Q: The target is a bacterial UBP-type domain-containing protein, with this sequence: MATLSRELCPHYAATPVTVTVQDSRCAECGLEAPTRVCMSCGHVGCCESTNGHATAHARESSHPIIRSLPLAPSSFIWCYGCNAYLK

The starting binder is: GGGGSLAEDRRIRRLFREDIRDLKELMRGQPEDPDAIRHMFKPERIFERQVLRLVGDRRIRRLVRRDFREFKRFYERMHREAKENRRRARAANQ

Predicted complex (target, then binder):
Amino acid sequence: MATLSRELCPHYAATPVTVTVQDSRCAECGLEAPTRVCMSCGHVGCCESTNGHATAHARESSHPIIRSLPLAPSSFIWCYGCNAYLK
Amino acid sequence: GGGGSLAEDRRIRRLFREDIRDLKELMRGQPEDPDAIRHMFKPERIFERQVLRLVGDRRIRRLVRRDFREFKRFYERMHREAKENRRRARAANQ
Repeated sequence: MATLSRELCPHYAATPVTVTVQDSRCAECGLEAPTRVCMSCGHVGCCESTNGHATAHARESSHPIIRSLPLAPSSFIWCYGCNAYLK
Repeated sequence: GGGGSLAEDRRIRRLFREDIRDLKELMRGQPEDPDAIRHMFKPERIFERQVLRLVGDRRIRRLVRRDFREFKRFYERMHREAKENRRRARAANQ
């Protein structure tokens, strides 16, 4: 399934509830949107269809959870460990 | 297990439809992010194939294929609209 209940994701349970986002631009290349924030450390990266820095960060850090920016109730939650959007 | 009962085939289709419903809701939440919309769509094609391997009943298999075709049309609209919305938003920030 492409979606997973967040209560069933062990990676989400271990991830902080909030993260500070000071700059919504990609930390590596400066692209503004669309970007994702790492929910473990606050890294902001661009999406795979641009330069893929959010995925590169997740691979390098082993931090499993990102959310779309700007953070809002509608922001998706993606888990690299479960390969699913969390609902 | 291999082939299942008709009741199990119907249950498997319900799970597939629920996943599609949830993905549609996620896509509606990304009106300016065509890349997220594409990323949400791609794994569902793989999931459709897994569902078809588990469902034995011919009519239910046809319904699963129809459900995916309808979802693909929804995805194509949402992706196109998100691309247009992103373009307008970037132009408005000039």

A: Every structure and outcome here is predicted, and none comes from a binding measurement.

Q: The first trial is L26W. The binder's Leu26, in helix 1, rests against the target's Phe76 and Tyr85. What happens?

A: It scores far below the starting design, and the variant has no reliably predicted placement on the target. Tryptophan is probably too bulky for the space beside those two rings.

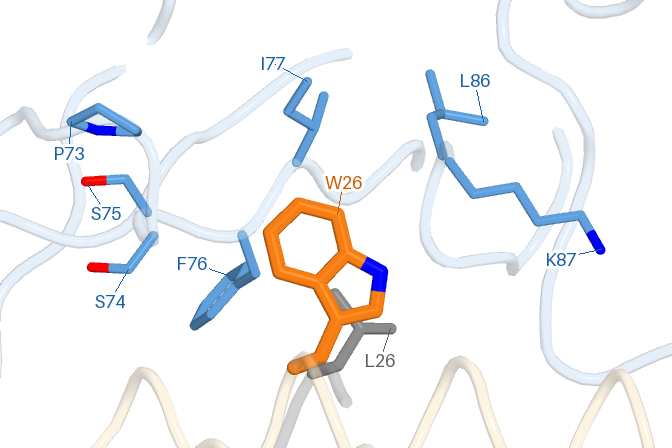
L26W near target residues including Ser75, Phe76 and Leu86, with the old side chain gray, the new one orange and target residues blue. Throughout, dashed lines are the polar contacts of just the one model drawn; the discussion ignores those that don't recur across predictions.

Q: What about K83E, in helix 3, where the binder's Lys83 has no lasting contact with the target?

A: This underperforms the start in silico. Glutamate makes no lasting contact either. Elsewhere, the binder's His39 loses its hydrogen bond and packing with target Tyr85, while the binder's Leu23 gains contact with that ring. The charge reversal may act indirectly, though the contacts don't show how.

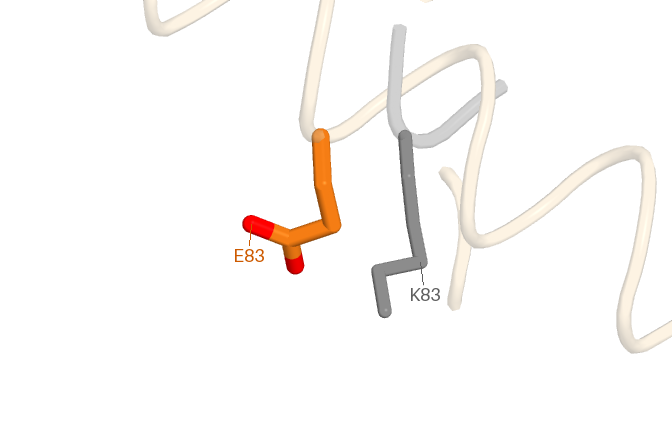
K83E, with no target residue near enough to draw.

Q: The binder's Asp19, in helix 1, touches target Met1 and hydrogen-bonds to the backbone of Ala2 and Thr3 and to the Thr3 side chain. How does D19G fare?

A: Far below the start, with no dependable binding arrangement predicted. Glycine has no side chain to make those bonds and may also loosen the helix.

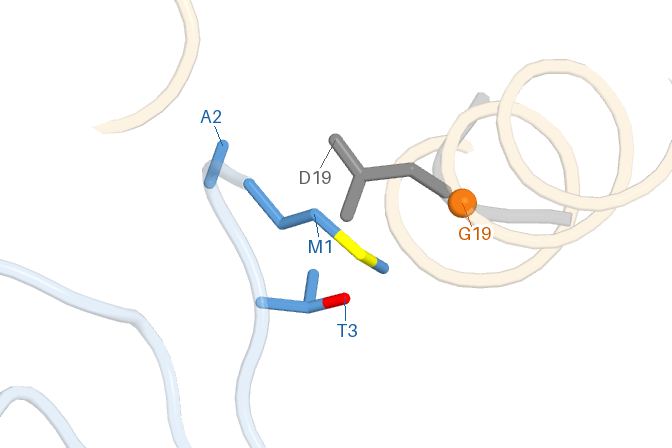
D19G laid onto the earlier design's pose, with target Met1, Ala2 and Thr3.

Q: D33Y replaces a binder loop aspartate that lies against target Pro34 and forms a salt bridge with target Arg36. What is the result?

A: It underperforms the start by a wide margin, and the modelled placement becomes uncertain. Losing the charge pair, adding a large ring, or both could be responsible.

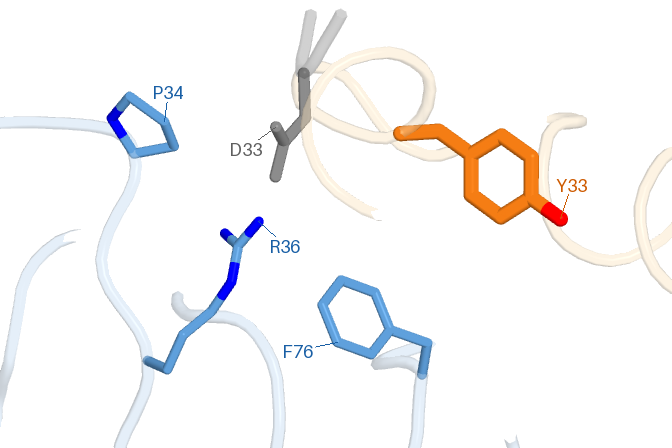
D33Y beside target Pro34, Arg36 and Phe76.

Q: D19V returns to the binder aspartate that bonds to the target's N-terminal residues. How does valine do?

A: It also scores far below the start. Valine only grazes target Ala2. Neither it nor glycine offers side-chain hydrogen bonds, which suggests that the aspartate's polar network is what matters.

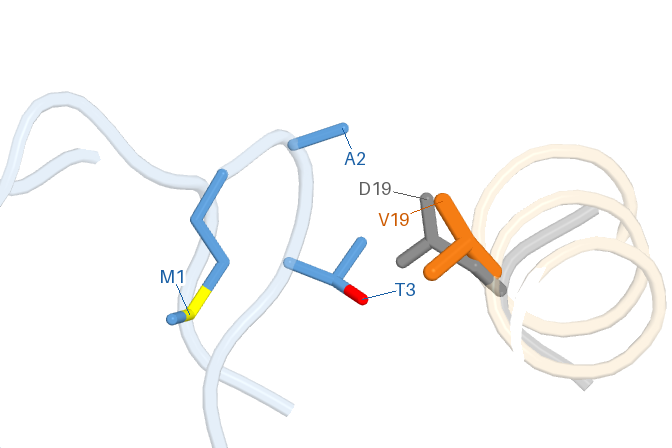
D19V beside target Met1, Ala2 and Thr3.

Q: And E48Y? The binder's Glu48 sits in helix 2 without consistently touching the target.

A: This outperforms the start in silico and becomes the current lead, so E48Y is carried forward. Tyrosine has no consistent target contact either, so the contacts don't explain the gain.

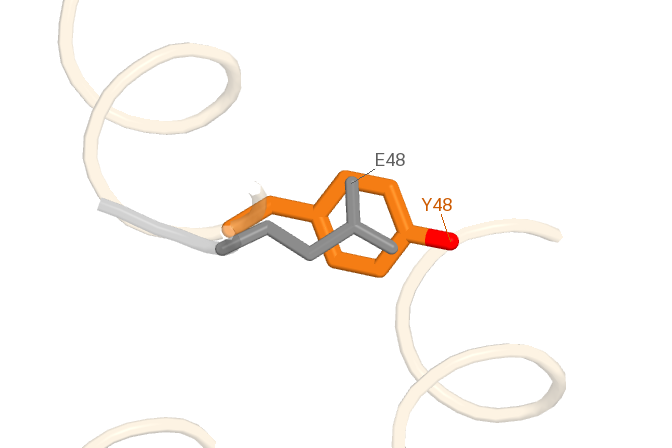
E48Y, with no target residue within drawing range.

Q: In the current lead, the binder's Leu26 leans on target Tyr85. What does L26I do?

A: It scores about level with the lead, and leucine stays. Isoleucine brushes the target's Thr3, Phe76, Tyr85 and Leu86. Taken with tryptophan, this suggests that the site accepts a different shape if the size remains similar.

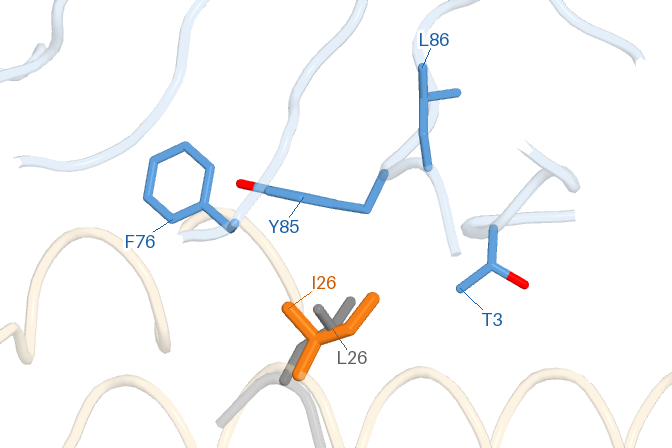
L26I among target Thr3, Phe76, Tyr85 and Leu86.

Q: The binder's Met40, in helix 2, sits against target Phe76 and Tyr85. How does M40F compare?

A: It scores far below the current lead. Phenylalanine still meets both rings, but the binder's His39 loses its packing with target Trp78 and Tyr85 and its hydrogen bond to Tyr85, bonding to target Ser49 instead. The binder's Leu26 gains contact with target Phe76, and the binder's Gly29 backbone bonds to target Ser74. The rigid ring probably forces a rearrangement that costs more than these gains return.

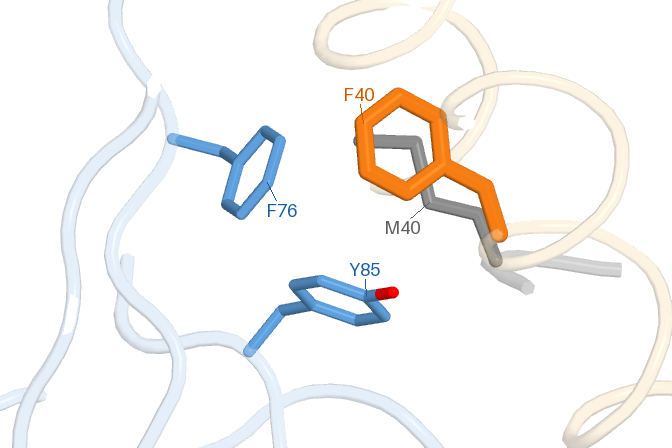
M40F beside target Phe76 and Tyr85.

Q: P43M changes a proline in the binder's helix 2 that contacts target Ala2. What follows?

A: The variant scores above the current lead and replaces it, carrying E48Y/P43M. Methionine keeps the Ala2 contact and also reaches target Trp78. The longer, flexible side chain plausibly buries more nonpolar surface, and removing proline may help the helix too.

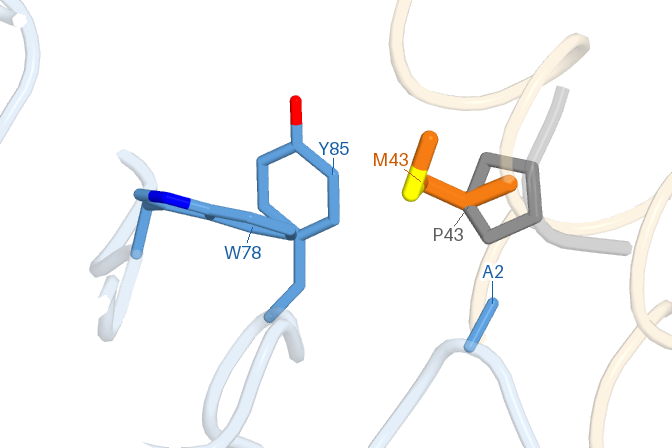
P43M with target Ala2, Trp78 and Tyr85.

Q: The binder's Asp35, in helix 2, touches target Cys47 and Ser49 and hydrogen-bonds to the latter. What about D35S?

A: It roughly ties with the current lead and is not kept. Serine hydrogen-bonds to target Arg36 instead, so one polar contact may make up for those lost.

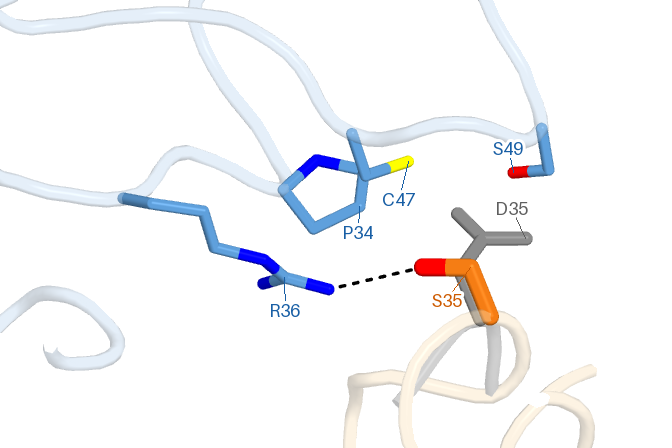
D35S with target Pro34, Arg36, Cys47 and Ser49.

Q: E32H alters a binder loop glutamate that only skims target Pro34. Where does it land?

A: About even with the lead, which stays. Histidine skims the same proline, so this position seems to contribute little with either residue.

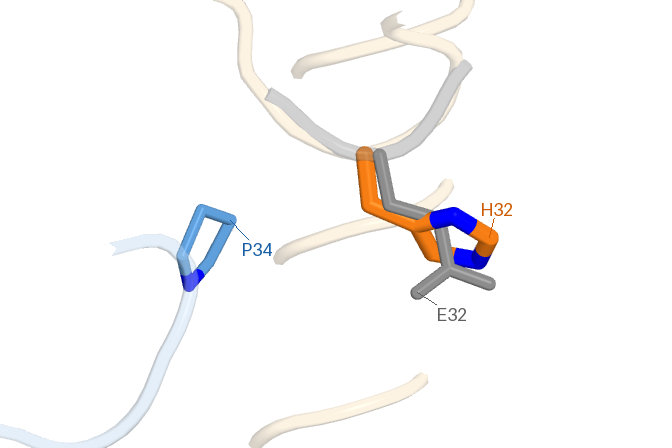
E32H near target Pro34.

Q: M40I is another substitution for the binder methionine against target Phe76 and Tyr85. How does it score?

A: Much like the current lead, so methionine remains. Isoleucine contacts only Tyr85. Target Phe76 gains the binder's Leu26 but loses packing with its Gln30, and the binder's Leu23 loses target Ala2. Isoleucine is close to methionine in size, which may be why it is tolerated where phenylalanine is not.

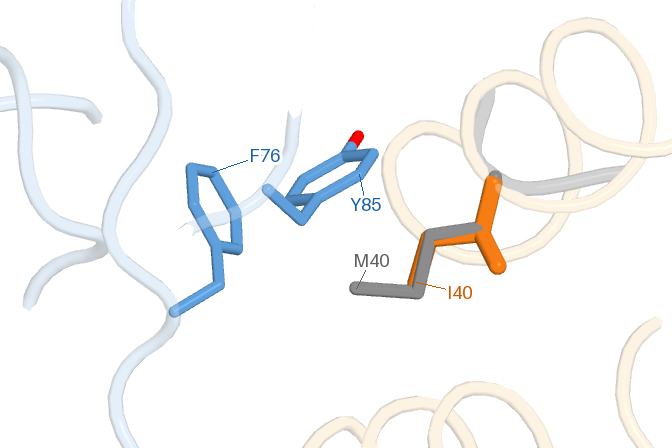
M40I beside target Phe76 and Tyr85.

Q: The binder's Asp22, in helix 1, lies against target Lys87 and forms a salt bridge with it. What does D22N bring?

A: No appreciable change, and the lead stands. Asparagine gives up the salt bridge but still touches Lys87, and it adds packing and a hydrogen bond with target Thr3. These may offset the lost charge pair.

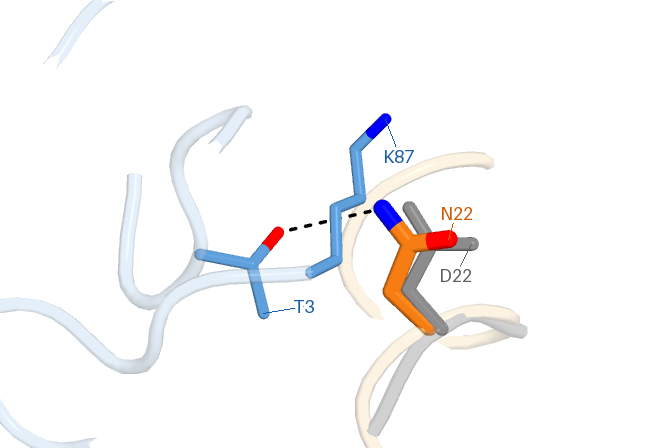
D22N with target Thr3 and Lys87.

Q: In the binder's loop, Gln30 hydrogen-bonds to the backbone of target Ser74 and rests on target Phe76. How does the Q30E trial go?

A: It scores on a par with the current lead and is not adopted. Glutamate stays against Phe76 and now bonds to that residue's backbone and to target Ser68. A polar side chain of similar length can apparently find other partners here.

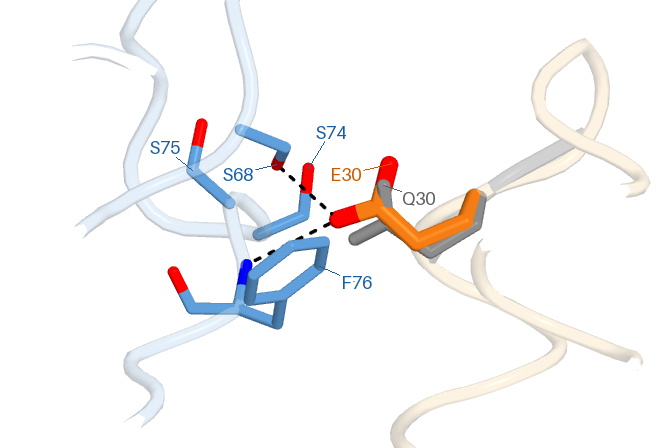
Q30E with target Ser68, Ser74, Ser75 and Phe76.

Q: F47Y adds a hydroxyl to the binder's Phe47, which meets target Met1 from helix 2. Does it matter?

A: The two score about alike, and phenylalanine stays. Tyrosine keeps the Met1 contact, presumably through the ring that both residues share.

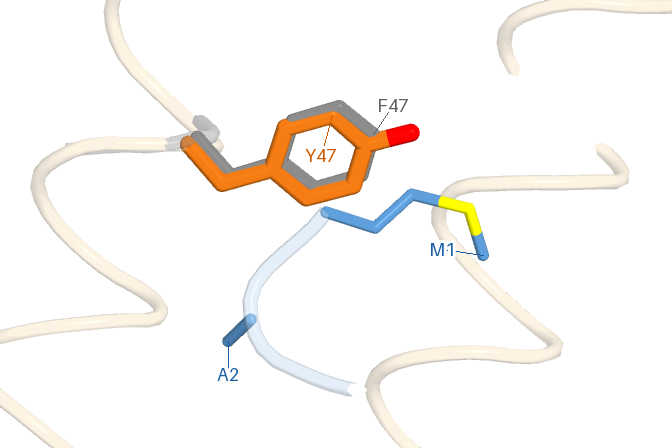
F47Y near target Met1 and Ala2.

Q: The binder's Ala36, also in helix 2, lies against target Phe76. What happens with A36L?

A: In silico, it greatly underperforms the current lead. Leucine touches both target Phe76 and Tyr85, but the binder's Gln30 and Met40 lose their packing with Phe76, and its Asp35 loses target Cys47. The larger side chain probably wedges its neighbours away from the target.

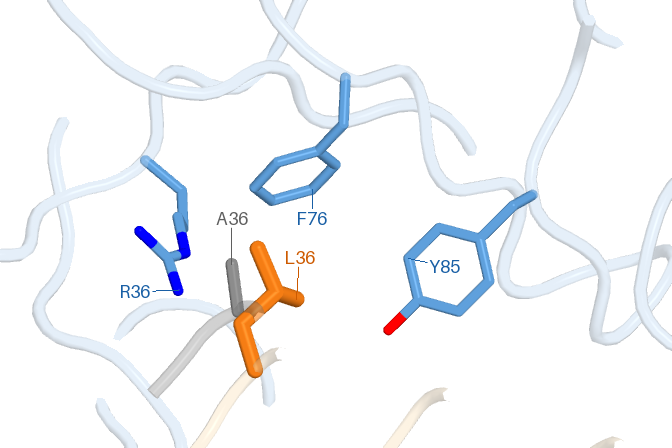
A36L with target Arg36, Phe76 and Tyr85.

Q: Which design is best overall?

A: The one carrying E48Y/P43M, which scores far above the start and has a confidently predicted interface. Its sequence is: GGGGSLAEDRRIRRLFREDIRDLKELMRGQPEDPDAIRHMFKMERIFYRQVLRLVGDRRIRRLVRRDFREFKRFYERMHREAKENRRRARAANQ

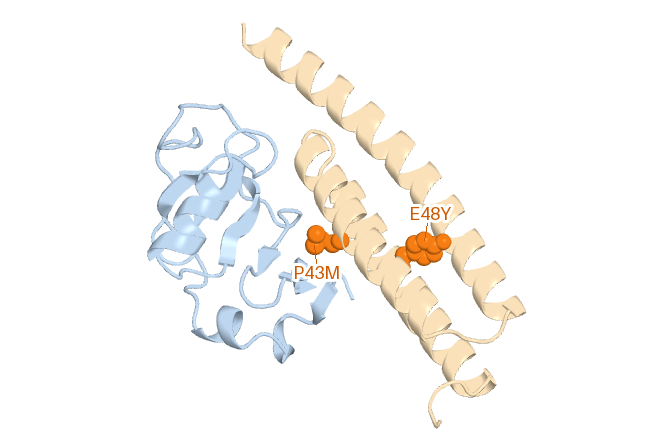
The whole final complex, with the target pale blue, the binder pale orange and the E48Y/P43M side chains as orange spheres.

Q: What does this target want from a binder?

A: The predictions favor a polar grip on the target's N-terminus and a close fit around its aromatic Phe76, Trp78 and Tyr85. The binder's Asp19 supplies that grip, supported by nonpolar Leu23 and an aromatic ring at position 47. The binder's Asp33, paired with target Arg36, also looks worth keeping, though tyrosine is its only comparison.

Around the target's rings, the favored binder side chains are a small alanine at 36, leucine or isoleucine at 26, methionine or isoleucine at 40, and a methionine at 43 that reaches target Trp78. The binder's His39 loses target Tyr85 in two lower-scoring variants, so that contact may matter, although no substitution tests it directly. Tyrosine is favored over glutamate at binder position 48 for reasons the contacts leave open, while positions 22, 30, 32 and 35 tolerate the polar alternatives tried.

The predictions argue against removing the hydrogen bonds at binder position 19, reversing the charge at 83, and adding bulk at 26, 33, 36 or 40. Extra reach seems useful only where it leaves the neighbouring contacts in place.